Q: What are the two sequences?

A: The target, a 3D domain-containing protein from Lachnospiraceae: MKKSLTKIFAVTAIISTILSNAVYAAPKRGEKIGTFRVTAYTNYTRSGKYKNIPTAKGMMPKANHTVATNWKEIPAGSKIMIGDSDIVYTVEDTGNFTGLVDIYMGSYGAMQEWGMHRLPVYRVIEE

The starting antibody Fv: VH: QVQLVESGGVVVQPGGSLRLSCAASGFTFSNYGMHWVRQAPGKGLEWVSLISYDGDNKHYSDSVKGRFTISRDNSKNSLYLQMNSLRTEDTALYYCAKAAAPYFPEGPFSAWGQGTLVTVSS VL: QSVLTQPPSASGTPGQRVTISCSGSSADTDDGGINWYQHLPGTAPKLLIYSDDRRPSGVPDRFSGSKSGTSASLAISGLQSEDEADYYCAAWEGGYDYVFGGGTKLTVL

The two are predicted to dock like this:
């Protein structure tokens, strides 16, 4: 009786471990939308003062989350990945530009250090 | 697959010096800011230092400022921490960590190494 | 600098929902919001949540984050024995200073 319970627990543990590893889903780069000029913007001034400017969708922008696009090129609500970055961005803002993706940054220094890069932009698949 | 492998942790005496290394693979190392984070025995995580993707900007926690120097060699995909004037409170497991987004070192740490143990003891 | 306060411990049984709080001035005003890390003993720390509520690649949806004012929470639904770990909230303070909470040891009963 004890040996049977021990075998049951051991099998359960092995199955649980295997299933946990196997069921983890990850956002993946899907279709390449194109190569864009990728720039940055922020609600912080050079002195560090925060300006309360909502996105075009009406929420406050978040670093590592919000991007601005031309919505005719990349629709509002789209989830995208940029280059080999680990961040999944959400299109929550817009501007008067074409061929550009503008990443919200949480500081003036981050915006300046980013500058501009030409990077591939991908739709996110799964989930 | 992103991998970060720390090395160089040993036992040293107070006042001594030690250099840690972190070997990176599976991503374009020269595009990403890098960090050191440590955990003293029985304590939580403590951020130690960052270096920008190109090496031009370096920042330190107050606890190590003036004693530790972060550096990188982008041609070798390697991050370093030079530790001088070591104290017993520097005893910790030292982790190498990668910023999640390129070009700006601030952000969450999307990948971590297993750590290398530094023991500062008389 | 700023302190992020977490309870030192939390517990639950398999299948339950557990929440871990994180509060402090850094939780309210950060660039990049609150990040959460899982640290299983003997392994590398792992990013669970960034920007308050976003899950990175490889994190199951039973982990979720939220923030309201100066308070943030990590929620773990469908609690599993392998979730027994230390959990840290973290945020940027003043641009270049990264701050971790004190950590919460989660025990799965």

Numbering runs sequentially along each chain, heavy (HC) and light (LC), rather than following an antibody scheme. All structures and binding effects here are computed, with no experimental check.

Q: Where does the antibody sit?

A: HC CDR1, HC CDR3 and the LC CDR2 region cover the target's D84–V88 loop. LC CDR2 also reaches target K62–H65, while HC CDR3 extends to the target's A110, E113 and W114 on a helix, and H117 on a strand.

Q: What happens with LC D31->P in CDR1 and LC Y50->R in the framework?

A: Together they are predicted to destabilize the complex greatly. Originally, LC D31 rests against target G106, while LC Y50 lies on target N64 and I87 and hydrogen-bonds to the V88 backbone. The variant has no reliable placement, and the mutations' effects cannot be separated.

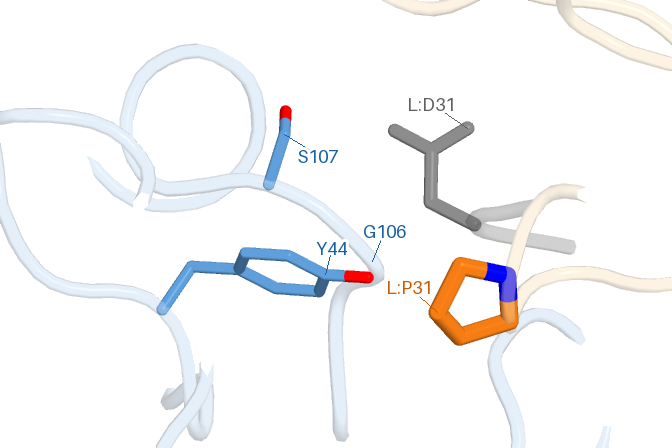
LC D31->P overlaid on the earlier pose near target Y44, G106 and S107, with the old side chain gray, the new orange and target residues blue. The close-ups each come from a single predicted structure, whose polar contacts are dashed; the text counts only contacts that most of the models share.

Q: And LC Y50->F alone?

A: It is predicted to bind far worse, with no dependable pose. Phenylalanine keeps the ring but lacks the hydroxyl, suggesting that the bond to target V88 matters.

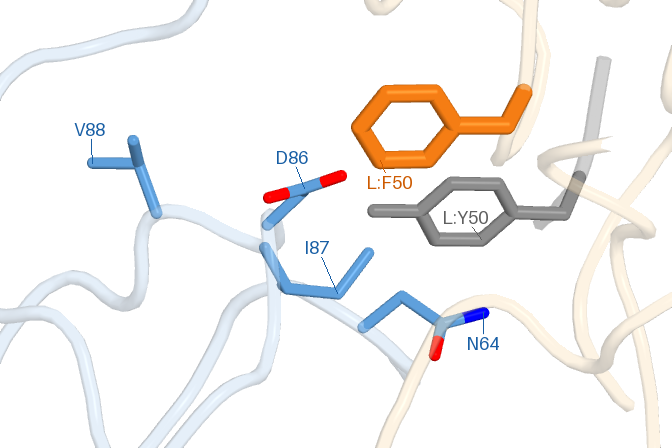
LC Y50->F beside target N64, D86, I87 and V88.

Q: What about LC Y50->K?

A: Predicted binding is much worse, and the pose is uncertain. Lysine can donate hydrogen bonds, but its flexible, charged chain probably substitutes poorly for a ring against target I87.

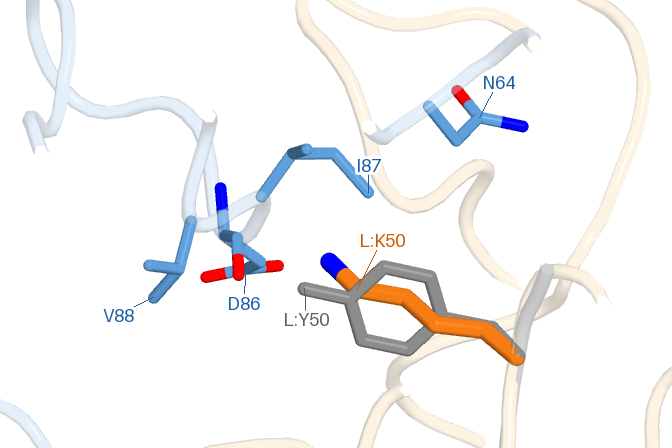
LC Y50->K overlaid on the earlier pose near target N64, D86, I87 and V88.

Q: How does HC N57->Y, in CDR2, fare?

A: It is predicted to destabilize the complex severely. The asparagine only grazes target E113, and the variant cannot be placed reliably, so the contacts offer no explanation.

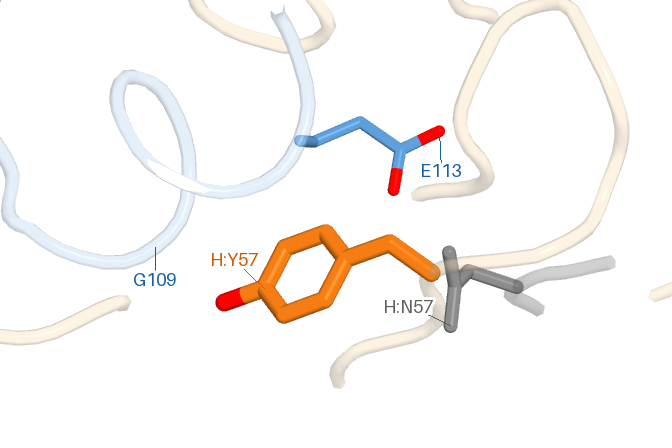
HC N57->Y near target G109 and E113.

Q: What about HC P108->L in CDR3 with LC D53->Y in CDR2?

A: This variant is predicted to bind far worse. The proline brushes target N64 and I87, and the aspartate brushes target K62. No trustworthy pose emerges; lost loop rigidity or lost negative charge could each contribute.

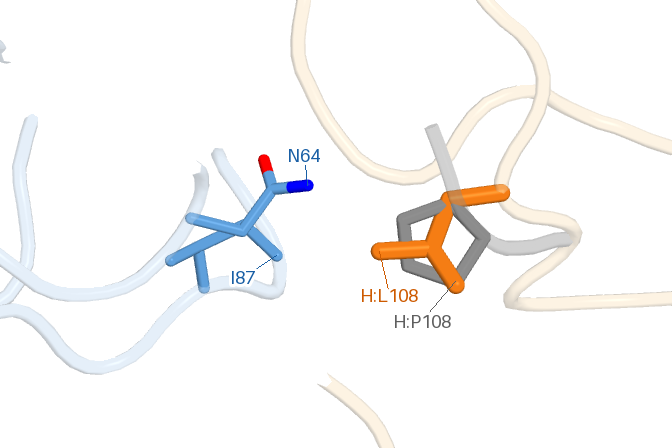
HC P108->L overlaid on the earlier pose near target N64 and I87.

Q: And HC Y53->H in CDR2 with LC D30->W in CDR1?

A: The pair is predicted to stabilize the complex greatly, and this variant becomes the incumbent. HC Y53 only skims target E113, and neither new residue, nor the old aspartate, holds a lasting contact. The pose shifts and LC D52 loses its salt bridge to target K62. These contacts do not explain the gain, and neither mutation can be credited alone.

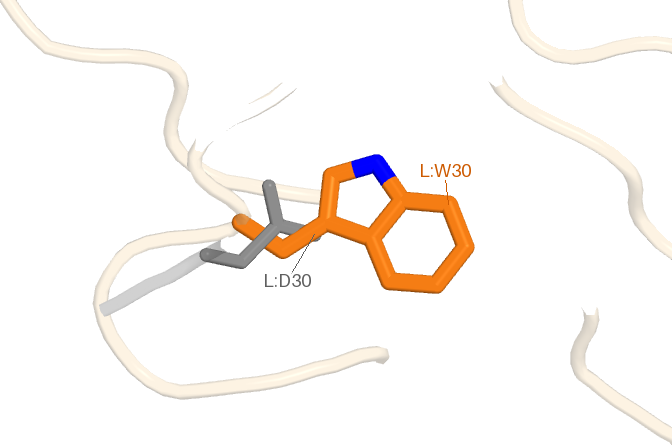
LC D30->W, with no target residue close enough to draw.

Q: What does LC Y50->F do on this background?

A: It is again predicted to bind far worse, without a credible pose. The incumbent's tyrosine still bonds to the target V88 backbone, which phenylalanine's side chain cannot do.

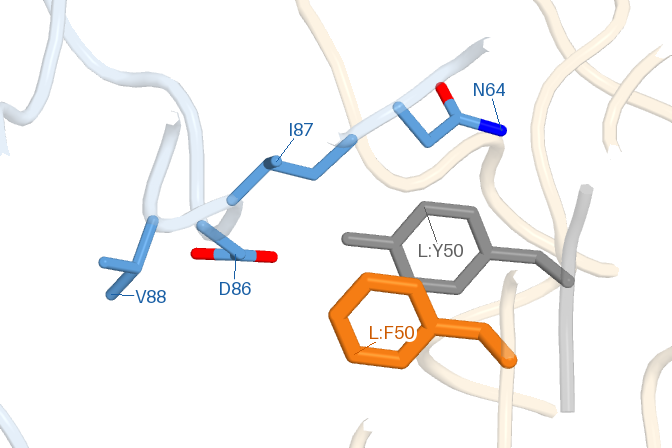
LC Y50->F with target N64, D86, I87 and V88.

Q: What about HC Y103->H, in CDR3?

A: The prediction is a strongly destabilized complex. Tyrosine lies against target W114 and H117, whereas the histidine variant finds no convincing placement. A smaller, more polar ring may cover those aromatic residues less well.

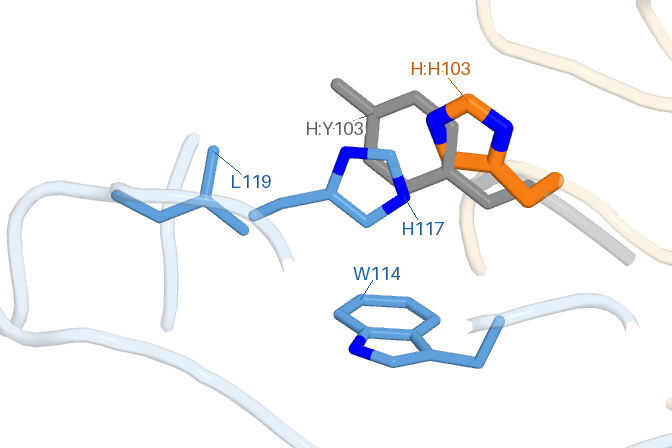
HC Y103->H overlaid on the earlier pose near target W114, H117 and L119.

Q: And its neighbor, HC F104->V?

A: This variant is predicted to bind better and becomes the incumbent. Phenylalanine touches target M105, A110, E113 and W114; valine keeps all but M105. The pose shifts, restoring the LC D52 salt bridge to target K62, though HC E106 now approaches the similarly charged target E113. A compact hydrophobic residue may let the loop settle better against the helix.

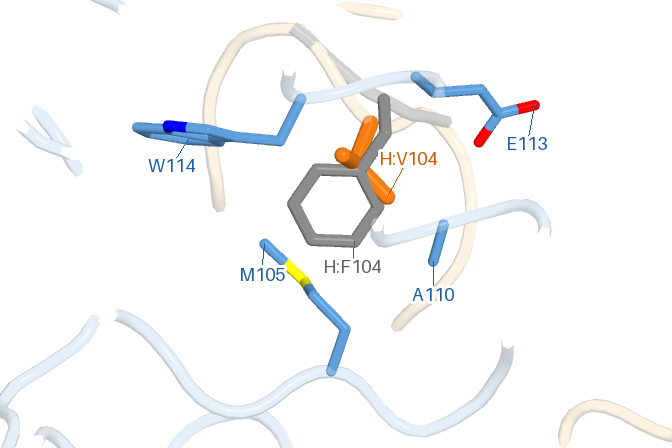
HC F104->V near target M105, A110, E113 and W114, with the old binder overlaid on the new pose.

Q: What follows from HC Y103->V with HC E106->D?

A: They are predicted to destabilize the complex substantially. Valine still meets target W114 and H117, while the shorter acid leaves target E113 and grazes N64, G106 and A110. The pose moves, and LC Y96 loses a hydrogen bond to target E113. Any relief from repulsion seems outweighed, though the responsible mutation is unclear.

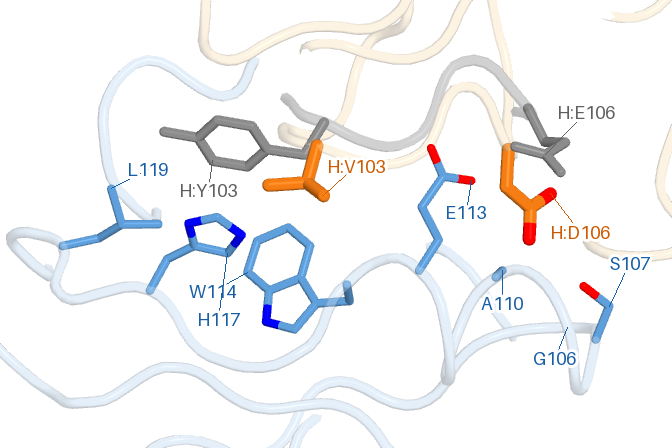
HC Y103->V and HC E106->D near target G106, S107, A110, E113, W114, H117 and L119.

Q: How about HC Y32->F, in CDR1?

A: It is predicted to stabilize the complex, and the incumbent now carries it too. The ring stays against target D84, but the hydrogen bonds to that side chain and to the D84 and S85 backbone disappear. HC N31 gains a bond to target D84, which may make the hydroxyl dispensable.

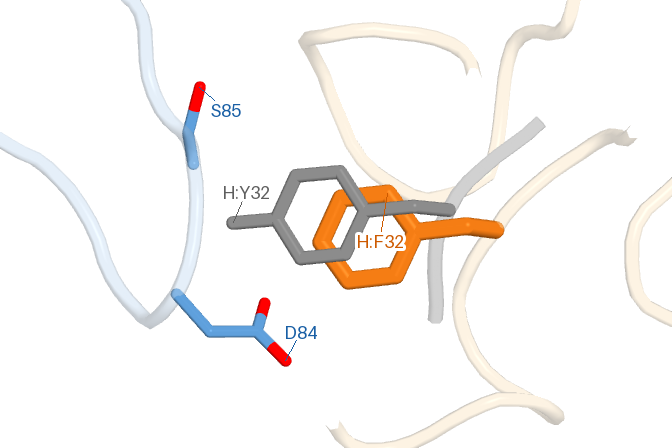
HC Y32->F beside target D84 and S85.

Q: What about HC P102->F with LC Y96->H, both in CDR3 loops?

A: Predicted binding is far worse. The proline nestles against target S85 and W114, while the tyrosine only just reaches target E113. The variant's pose is unresolved. Replacing proline might disturb the loop, but neither mutation is isolated.

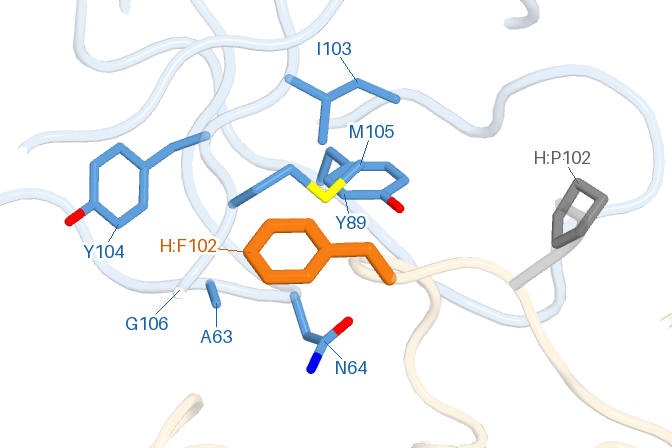
HC P102->F overlaid on the earlier pose near target A63, N64, Y89, I103, Y104, M105 and G106.

Q: And HC Y103->Q?

A: It is predicted to bind much worse. Glutamine still touches target W114 and H117, but the pose shifts: LC K46 meets target Y24, and HC E106 moves away from target E113. Touching the same partners apparently does not replace a broad aromatic face.

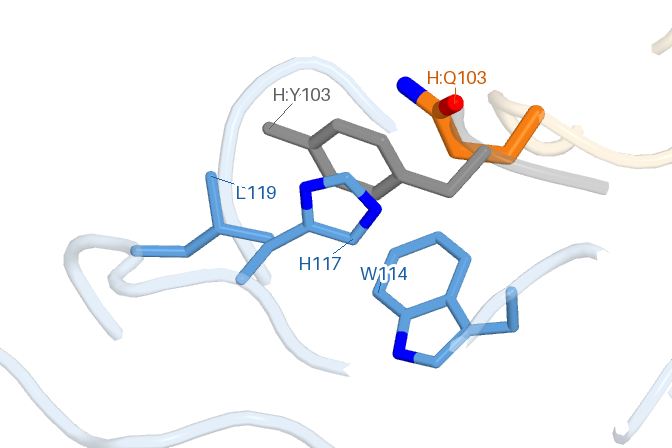
HC Y103->Q beside target W114, H117 and L119.

Q: What happens with HC N57->Y plus HC Y103->S?

A: A large destabilization of the complex is predicted. Neither residue at HC 57 engages the target consistently, and serine keeps target W114 but loses H117. The pose shifts, again separating HC E106 from target E113. Losing the ring is a plausible cause, although HC N57->Y may contribute.

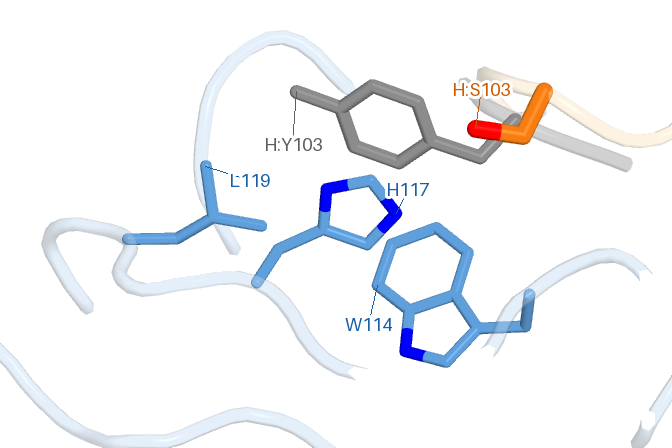
HC Y103->S near target W114, H117 and L119.

Q: What about LC Y50->A?

A: It is predicted to bind worse. Alanine gives up the contacts with target N64, I87 and V88. Why it costs less than phenylalanine, which preserves more of tyrosine, is unexplained, though the backgrounds differ.

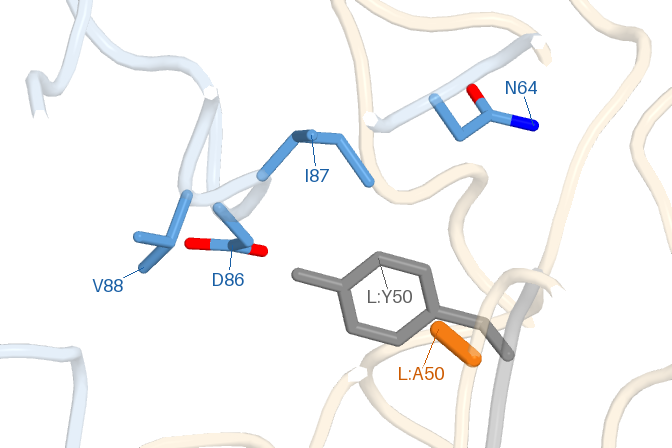
LC Y50->A near target N64, D86, I87 and V88.

Q: And HC Y103->K?

A: Lysine is predicted to destabilize the complex, although it still lies against target W114 and H117. Its long chain may partly mimic tyrosine's packing, softening the loss.

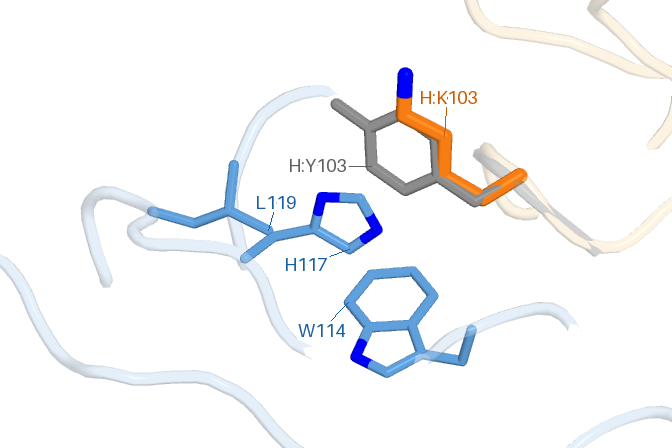
HC Y103->K beside target W114, H117 and L119.

Q: Which design comes out best?

A: The one carrying HC Y32->F, HC Y53->H, HC F104->V and LC D30->W. It is predicted to bind far better than the start, with a confidently modeled interface.

Its sequence: VH: QVQLVESGGVVVQPGGSLRLSCAASGFTFSNFGMHWVRQAPGKGLEWVSLISHDGDNKHYSDSVKGRFTISRDNSKNSLYLQMNSLRTEDTALYYCAKAAAPYVPEGPFSAWGQGTLVTVSS VL: QSVLTQPPSASGTPGQRVTISCSGSSADTWDGGINWYQHLPGTAPKLLIYSDDRRPSGVPDRFSGSKSGTSASLAISGLQSEDEADYYCAAWEGGYDYVFGGGTKLTVL

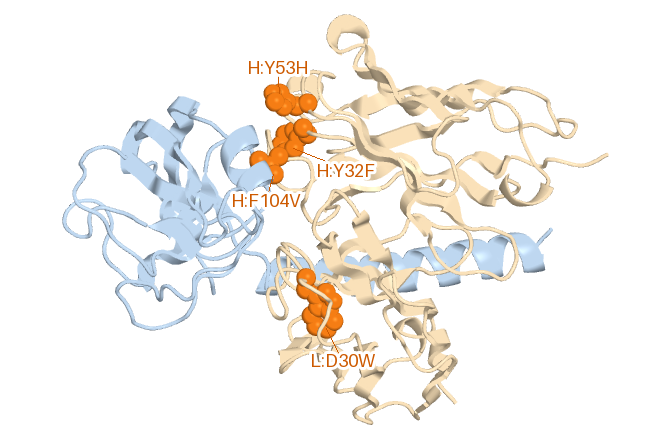
The final complex, with the target pale blue, the binder pale orange and side chains differing from the start as orange spheres.

Q: What does this target want from a binder?

A: The predictions favor tyrosine at LC 50, offering a ring to target N64 and I87 and a hydroxyl to the V88 backbone, and tyrosine at HC 103 against target W114 and H117. They favor compact valine at HC 104 on the helix, and phenylalanine at HC 32, with HC N31 bonding to target D84. HC H53 and LC W30 are favored as a pair, for unclear reasons.

The best model also has HC K98, A100 and S110 holding target D86, LC D52 and D53 pairing with target K62, and LC R54 bonding to target H65, V88 and T90, though none is varied alone.

The predictions argue against replacing LC Y50 or HC Y103, even conservatively, and against HC N57->Y. Less certainly, since those mutations come in pairs, they discourage bulky replacements for HC P102 and P108.